Designing a minibinder against TsaE

The binder covers an exposed strand edge of the target, the loop leading into that strand, and a neighbouring helical surface that mixes hydrophobic and acidic side chains. The target is the tRNA threonylcarbamoyladenosine biosynthesis protein TsaE from Aeriscardovia sp., possibly one domain of it. Every structure and binding outcome here comes from computation, with no measurement behind it.

Target sequence: MAEEVKVKTCGVRETKKLGAILAPFLSPGDLLILRGPLGAGKTTFTQGLGEGLEAERPIISPTFTLAREVKVKFKGGREGLLIHVDAWRLKAQGGDIFEEFEALGIEDDFEGNSALVVAEWGDGVAEALSDRILYVDFARDPEKESERLISFTPKGFRALGDFKKKAEEVFGNSVD

Starting binder, 67 residues: SEAEKLIERVFRENGLPEKDLEEVLKYISGYEVEVSAKEEPGYILFFIRDLKTGNRSILAVPNYKRR

The predicted pose of the binder on its target:
């Protein structure tokens, strides 16, 4: 039932393109949890998502940023929010990310089905936000510096067949 | 601006580093924003709302003097 999709990318441009390819398959109420070491391409991928969702401004992760809302357009022109969360600094200091989300009202936006959440470093914590989770795992190849293996694993999420077909059109044999 | 004054006051009151102040002020540079702050053990949270778009964000600034 759950179907994993794996894509090899080479360089920033391809990793960003992969994010843009995924974007049309996402909906408000979805939760993406990005996992992988620092510098593995998580923010680059999220920038591509923003481009594919016609984000009103570029996705960036400036110093100290914990969470940022960006207005986007989902499939069919439906307006909504992408909430980009980068919780590594807060977790390192022992903070409770959900307490801060309540203060901002992010859970209300999610329950109102108006927001897609993309969480870097949110595994084990962010899962409470949604039953529709897509895990995106980033691995580096120690011998091929620019190569990334990016794995997509649905949990309660929709089947990835259409996404896989679209990715195959662009990346060919690099999709498994 | 009122946002800049609030941020500067919170930094001054908590003895936070000038380089960190520069980064937070840079974050809001060129935007009209509404800002509030919450002191937590080990950090200060700045809740920022862009008045033009309504978009919200949270910055977490380390506060090593209050743990």
């Amino acid at each position: 039932m759950a179907e994993e999709v794996k894509v090899k990318t080479c360089g920033v441009r391809e990793t960003k393109k992969l994010g843009a390819i995924l974007a049309p398959f996402l909906s408000p109420g979805d939760l993406l949890i990005l996992r992988g070491p620092l510098g593995a391409g998580k923010t680059t991928f999220t920038q591509g998502l923003g481009e594919g969702l016609e984000a009103e401004r570029p996705i960036i992760s400036p110093t100290f940023t914990l969470a940022r809302e960006v207005k986007v357009k989902f499939k069919g022109g439906r307006e909504g929010l992408l909430i980009h969360v980068d919780a590594w600094r807060l977790k390192a200091q022992g903070g409770d990310i959900f307490e801060e989300f309540e203060a901002l009202g992010i859970e209300d936006d999610f329950e109102g089905n108006s927001a897609l959440v993309v969480a870097e470093w949110g595994d084990g914590v962010a899962e409470a936000l949604s039953d529709r989770i897509l895990y995106v795992d980033f691995a580096r190849d120690p011998e091929k510096e620019s190569e990334r293996l990016i794995s997509f694993t649905p949990k309660g999420f929709r089947a990835l067949g259409d996404f896989k077909k679209k990715a195959e059109e662009v990346f060919g044999n690099s999709v498994d | 601006s009122e946002a800049e004054k609030l941020i500067e006051r919170v930094f001054r009151e908590n003895g936070l580093p000038e380089k960190d102040l520069e980064e937070v002020l840079k974050y809001i540079s060129g935007y009209e924003v509404e800002v509030s702050a919450k002191e937590e053990p080990g950090y200060i949270l700045f809740f920022i709302r862009d008045l033009k778009t309504g978009n919200r964000s949270i910055l977490a600034v380390p506060n090593y003097k209050r743990r």

The binder's third strand pairs with the target's backbone from F64 to E69, and its second helix rests against the target's loop at F64. Each step modifies the incumbent, the best design so far, and is compared with it. Substitutions are always in the binder.

Step 1 changes R to D at position 56, in the third strand, and is predicted to bind far worse. The arginine pairs with the backbone of the target's E69, forms salt bridges with E69 and D109, and hydrogen-bonds to the backbone of L104. With aspartate, no reliable binding pose emerges, probably because a short, negative side chain is repelled by this acidic patch.

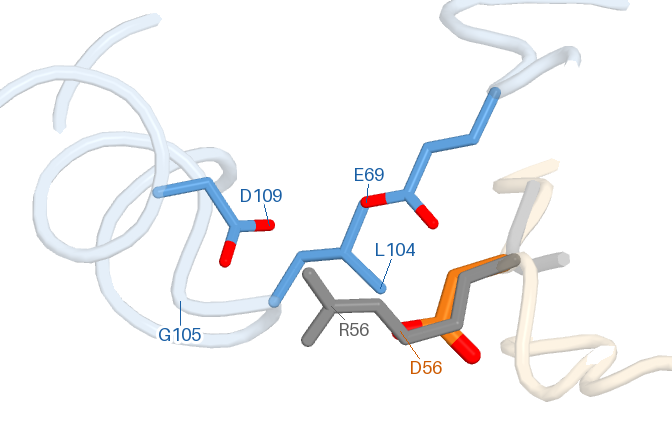
R to D at position 56, laid onto the earlier design's pose, with the old side chain gray, the new one orange, and target residues E69, L104, G105 and D109 blue. Throughout, dashed lines are the polar contacts of just the one model drawn; only those that persist from model to model count as bonds in the text.

Step 2 combines Y to V at position 43, in the second strand, with L to M at position 59 and A to F at position 60, in the third. Predicted affinity is about unchanged. V43 gives up the tyrosine's contacts with the target's L90 and Q93, while F60 reaches both, along with L66 and R89. M59 keeps the target's F64 but loses T65. Gains and losses may cancel, and the starting design stays.

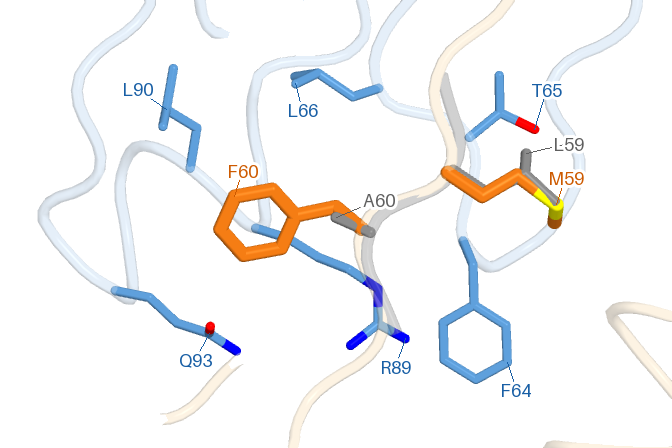
A to F at position 60 and L to M at position 59, with target residues F64, T65, L66, R89, L90 and Q93.

Step 3, D to N at position 50 in the second strand, leaves the score essentially level. The aspartate only grazes the target's R57 and the asparagine has no lasting contact, so this charge seems to matter little.

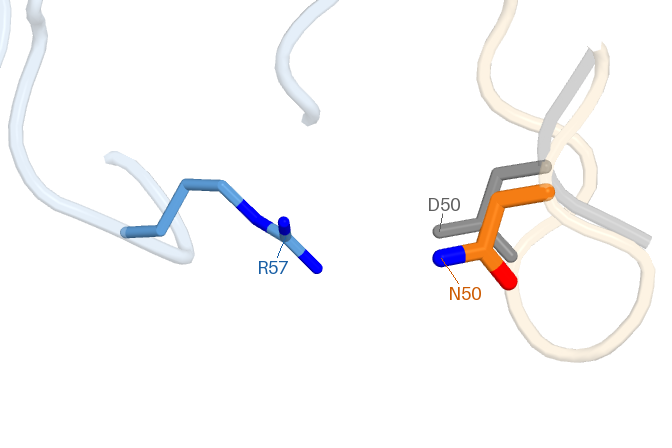
D to N at position 50, beside the target's R57.

Step 4 changes N to L at position 55, in the third strand, and is expected to enhance affinity greatly. The asparagine hydrogen-bonds to the target's E56 and touches E69. Leucine gives up that bond and lies against both E69 and K71. Charged side chains have hydrocarbon stems, and covering these may be worth more than an exposed hydrogen bond. This design becomes the incumbent.

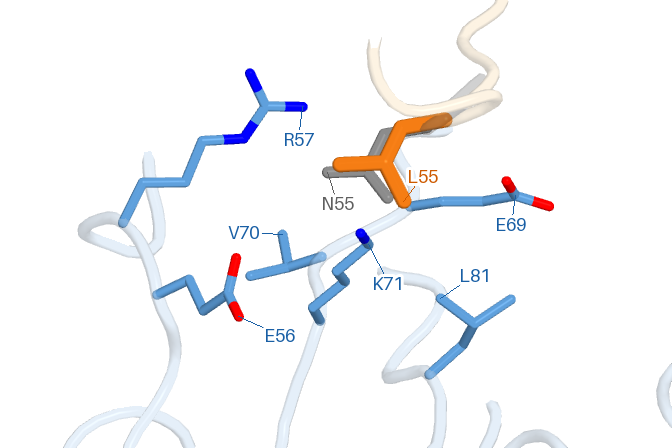
N to L at position 55, with target residues E56, R57, E69, V70, K71 and L81.

Step 5, L to P at position 55, is inferior by the score. Proline still touches the target's E69 and K71, although the binder's F47 loses the target's A103. Proline lacks a backbone NH and has restricted geometry, which may suit this strand poorly. L55 stays.

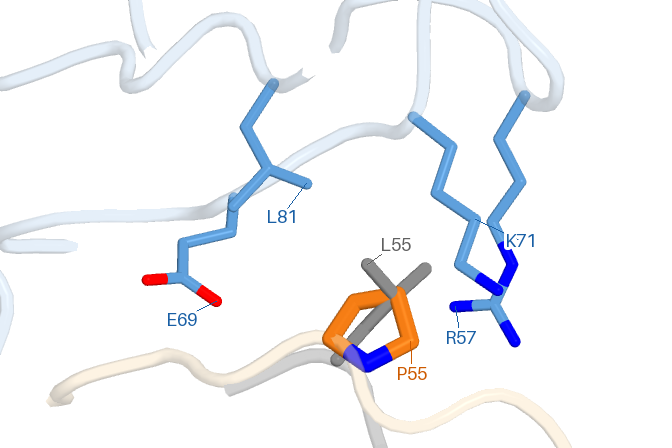
L to P at position 55, with target residues R57, E69, K71 and L81.

Step 6 changes A to N at position 60 and is predicted to bind better. The backbone pairing with the target's F64 persists, and the new side chain rests against R89 and hydrogen-bonds to Q93. An amide plausibly suits these polar neighbours, which alanine is too short to reach. The binder's I58 also trades the target's E100 for F101. N60 is carried forward.

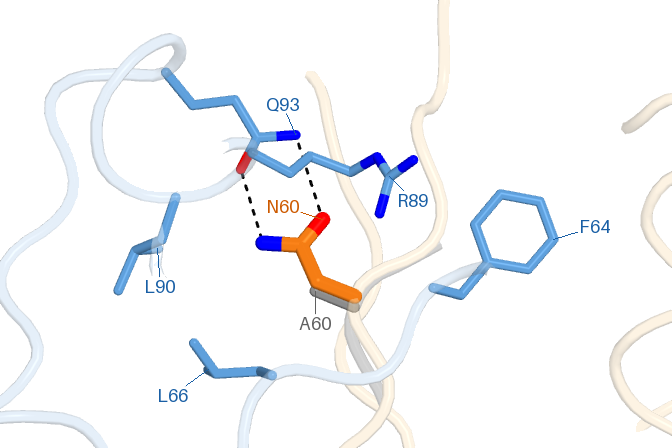
A to N at position 60, with target residues F64, L66, R89, L90 and Q93.

Step 7, S to H at position 57 in the third strand, is expected to reduce affinity. Both side chains touch the target's R68, and the only loss is a contact between the binder's E23 and the target's T63. The contacts offer no clear explanation, and serine stays.

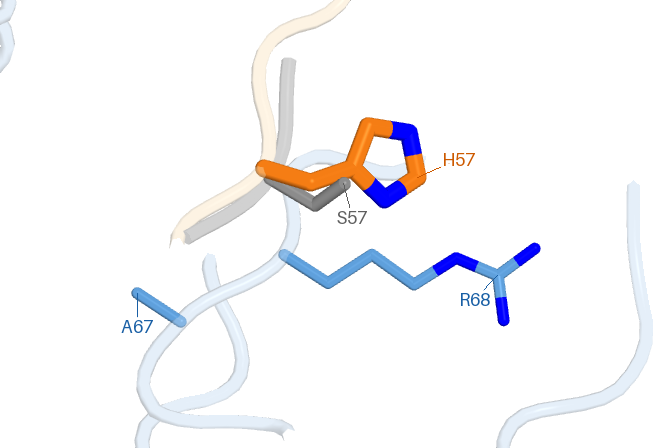
S to H at position 57, beside the target's A67 and R68.

Step 8 brings together E to R at position 8 in the first helix, Y to Q at position 27 in the second helix, and F to V at position 47 in the second strand. The result is superior by the score. Position 8 stays clear of the target. Q27 keeps the tyrosine's contact with the target's P62 and exchanges its interactions with R68 for a hydrogen bond to the backbone of T63. V47, like the phenylalanine, touches the target's L104. Nearby, the binder's K38 leaves a salt bridge with the target's E100 to lie on A103 and L104, and the binder's Y43 gains a hydrogen bond to E100. No single substitution can be credited, and all three enter the incumbent.

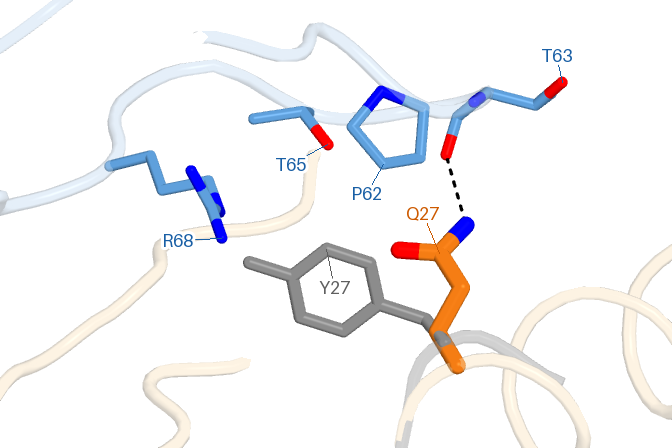
Y to Q at position 27, with target residues P62, T63, T65 and R68.

Step 9, E to A at position 40 in the first strand, makes no real difference to predicted binding. Alanine removes a negative charge next to the target's E100, which regains its salt bridge with the binder's K38. The glutamate's own contact with E100 disappears too, perhaps offsetting the relief. E40 is retained.

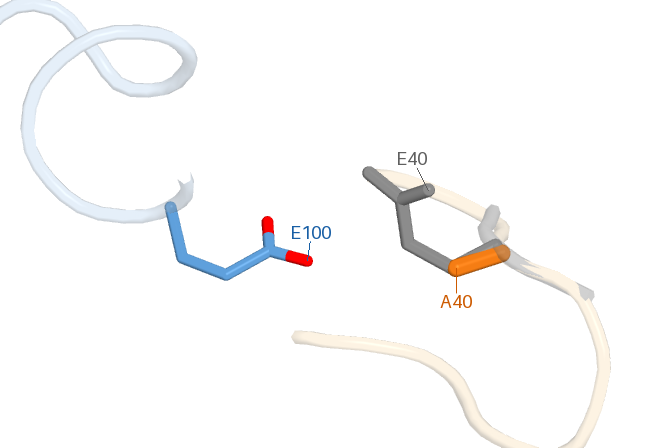
E to A at position 40, beside the target's E100.

Step 10 changes I to V at position 58, in the third strand, and scores about the same. Valine preserves the backbone pairing and side-chain contacts with the target's L66 and A67 but no longer reaches F101, L104 or I106. Filling that hydrophobic pocket completely appears unnecessary, though the incumbent keeps isoleucine.

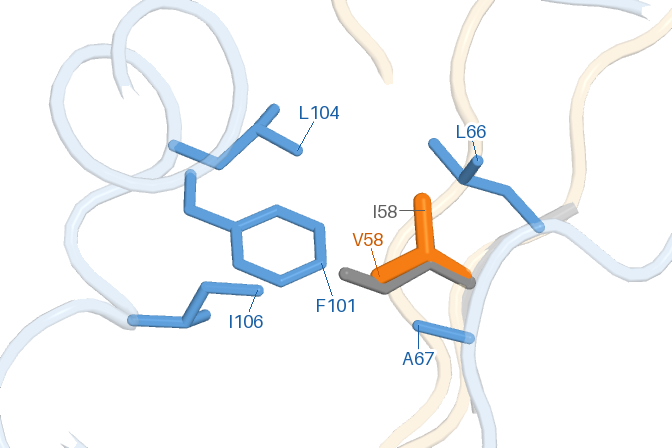
I to V at position 58, with target residues L66, A67, F101, L104 and I106.

Step 11 makes three substitutions: D to N at position 20 in the second helix, K to R at position 38 in the first strand, and L to A at position 55. It is predicted to bind worse. N20 still touches the target's F64. R38 leaves the target's A103 and L104 for a salt bridge with E100, and A55 loses K71. The binder's R56 also loses its salt bridge to the target's D109. Shortening position 55 is a plausible cause, but the effects cannot be separated, and none is kept.

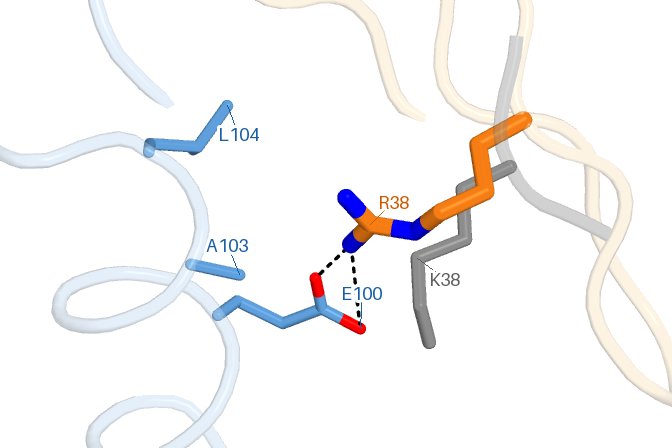
K to R at position 38, with target residues E100, A103 and L104.

Step 12, Y to E at position 43, leaves expected affinity about where it is. The tyrosine's contacts with the target's L90, Q93 and E100 vanish, and a like charge now sits near E100. That looks unfavorable, but as in step 2 the tyrosine seems dispensable. The incumbent stands.

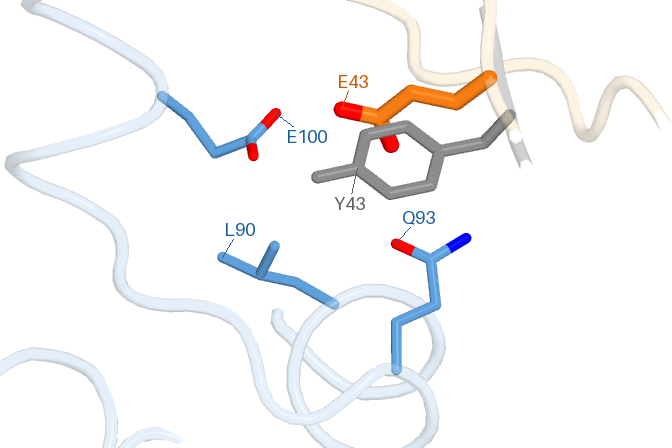
Y to E at position 43, with target residues L90, Q93 and E100.

Step 13, S to W at position 57, roughly ties with the incumbent and is not adopted. Serine here only brushes the target's R57, A67 and R68, whereas tryptophan lies against R68. Since this larger ring is tolerated, bulk alone is unlikely to explain the histidine result.

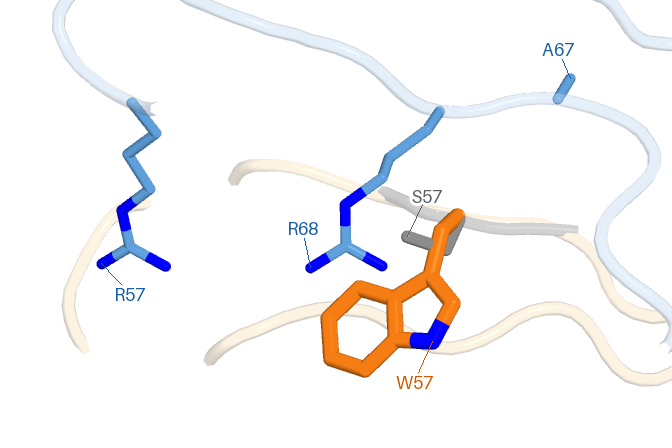
S to W at position 57, with target residues R57, A67 and R68.

Step 14 combines D to I at position 20 and E to S at position 23, both in the second helix, with L to Y at position 59. Together they are expected to reduce affinity. I20 keeps the target's F64, and Y59 keeps F64 and T65, but S23 scarcely reaches T63 and F64, which the glutamate covers. The binder's V24 and Q27 also lose their links to F64 and T63, respectively. The helix's hold on the target loop seems to loosen, and the set is dropped.

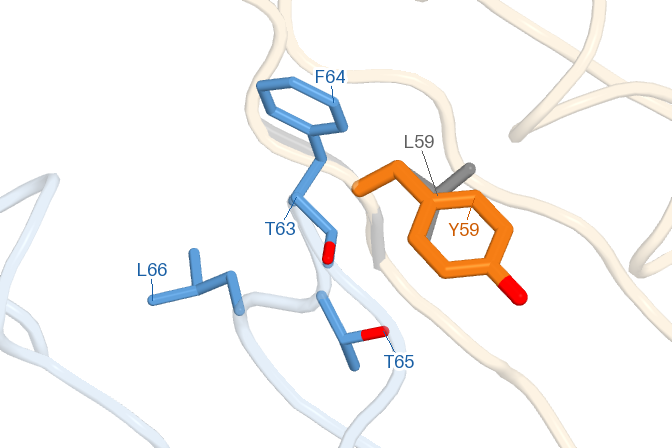
L to Y at position 59, with target residues T63, F64, T65 and L66.

Step 15, L to E at position 55, is predicted to bind about as well, so leucine stays. Glutamate still lies along the target's E69 and K71, and adds a contact with V70, a hydrogen bond to the backbone of K71 and a salt bridge with R57, at the cost of approaching the negative E56. This suggests that reach along the target's strand matters more here than hydrophobicity alone.

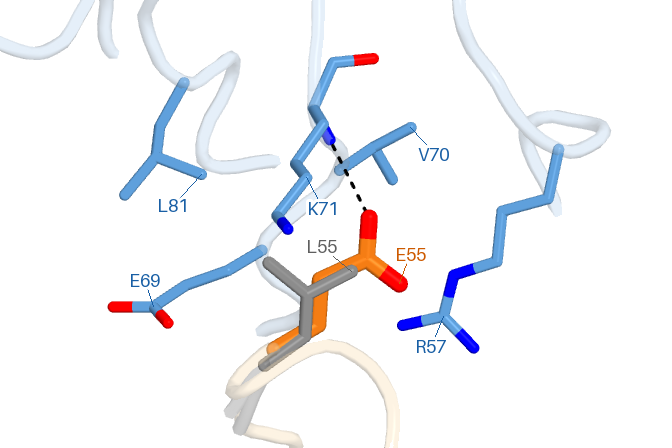
L to E at position 55, with target residues R57, E69, V70, K71 and L81.

Step 16 changes I to W at position 58 and is inferior by the score. The backbone pairing survives, but the ring contacts the target's A67, E69 and L104 and loses L66, F101 and I106. The binder's K38 and L45 also lose their contacts with the target helix. Because valine is tolerated despite its lost contacts, crowding is the likelier cause, and I58 stays.

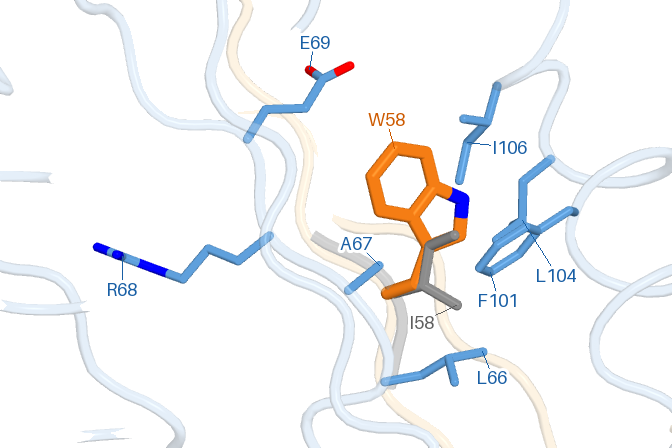
I to W at position 58, with target residues L66, A67, R68, E69, F101, L104 and I106.

Step 17, V to A at position 61 in the third strand, is expected to reduce affinity sharply. Valine sits against the target's F64, which alanine hardly reaches, and the binder's E23 and Q27 both lose the target's T63. The valine probably helps form a hydrophobic seat for the F64 ring that holds the loop in place, and it is retained.

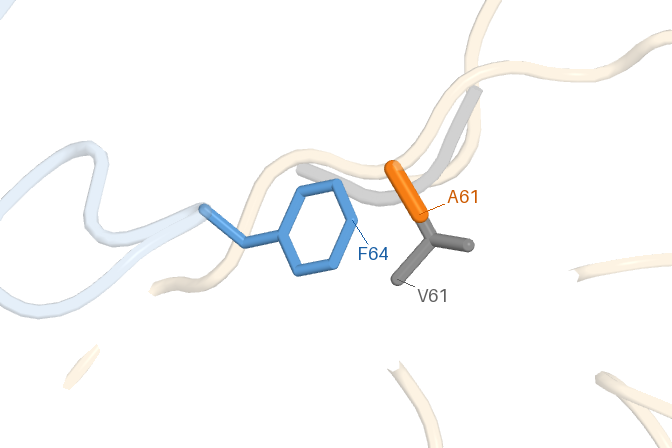
V to A at position 61, beside the target's F64.

The best design overall is the one from step 8, carrying R8, Q27, V47, L55 and N60. It is predicted to bind far better than the start, with a confidently modelled interface.

Final binder: SEAEKLIRRVFRENGLPEKDLEEVLKQISGYEVEVSAKEEPGYILFVIRDLKTGLRSILNVPNYKRR

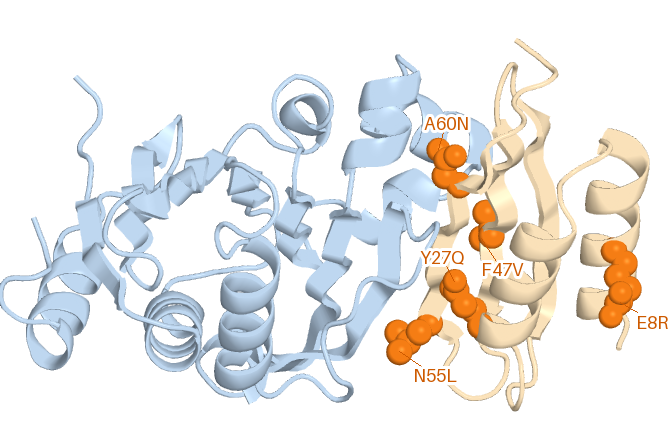
The final complex, with the target pale blue, the binder pale orange, and side chains that differ from the start as orange spheres.

The predictions favor a binder strand paired with the target's backbone from F64 to E69, with binder positions 55, 56, 58, 60 and 61 carrying the interface. Position 56 is best left as arginine, facing the target's E69 and D109. Position 61 favors a hydrophobic side chain such as valine against the target's F64, which binder residues 20, 23, 24 and 59 also surround. Position 58 suits a modest branched side chain, either isoleucine or valine. Position 55 favors leucine or glutamate lying along the target's E69 and K71, and position 60 favors asparagine reaching the target's R89 and Q93.

Binder positions 40, 43 and 50 appear forgiving. The predictions argue against aspartate at 56, alanine at 61, tryptophan at 58, proline or the original asparagine at 55, and histidine at 57.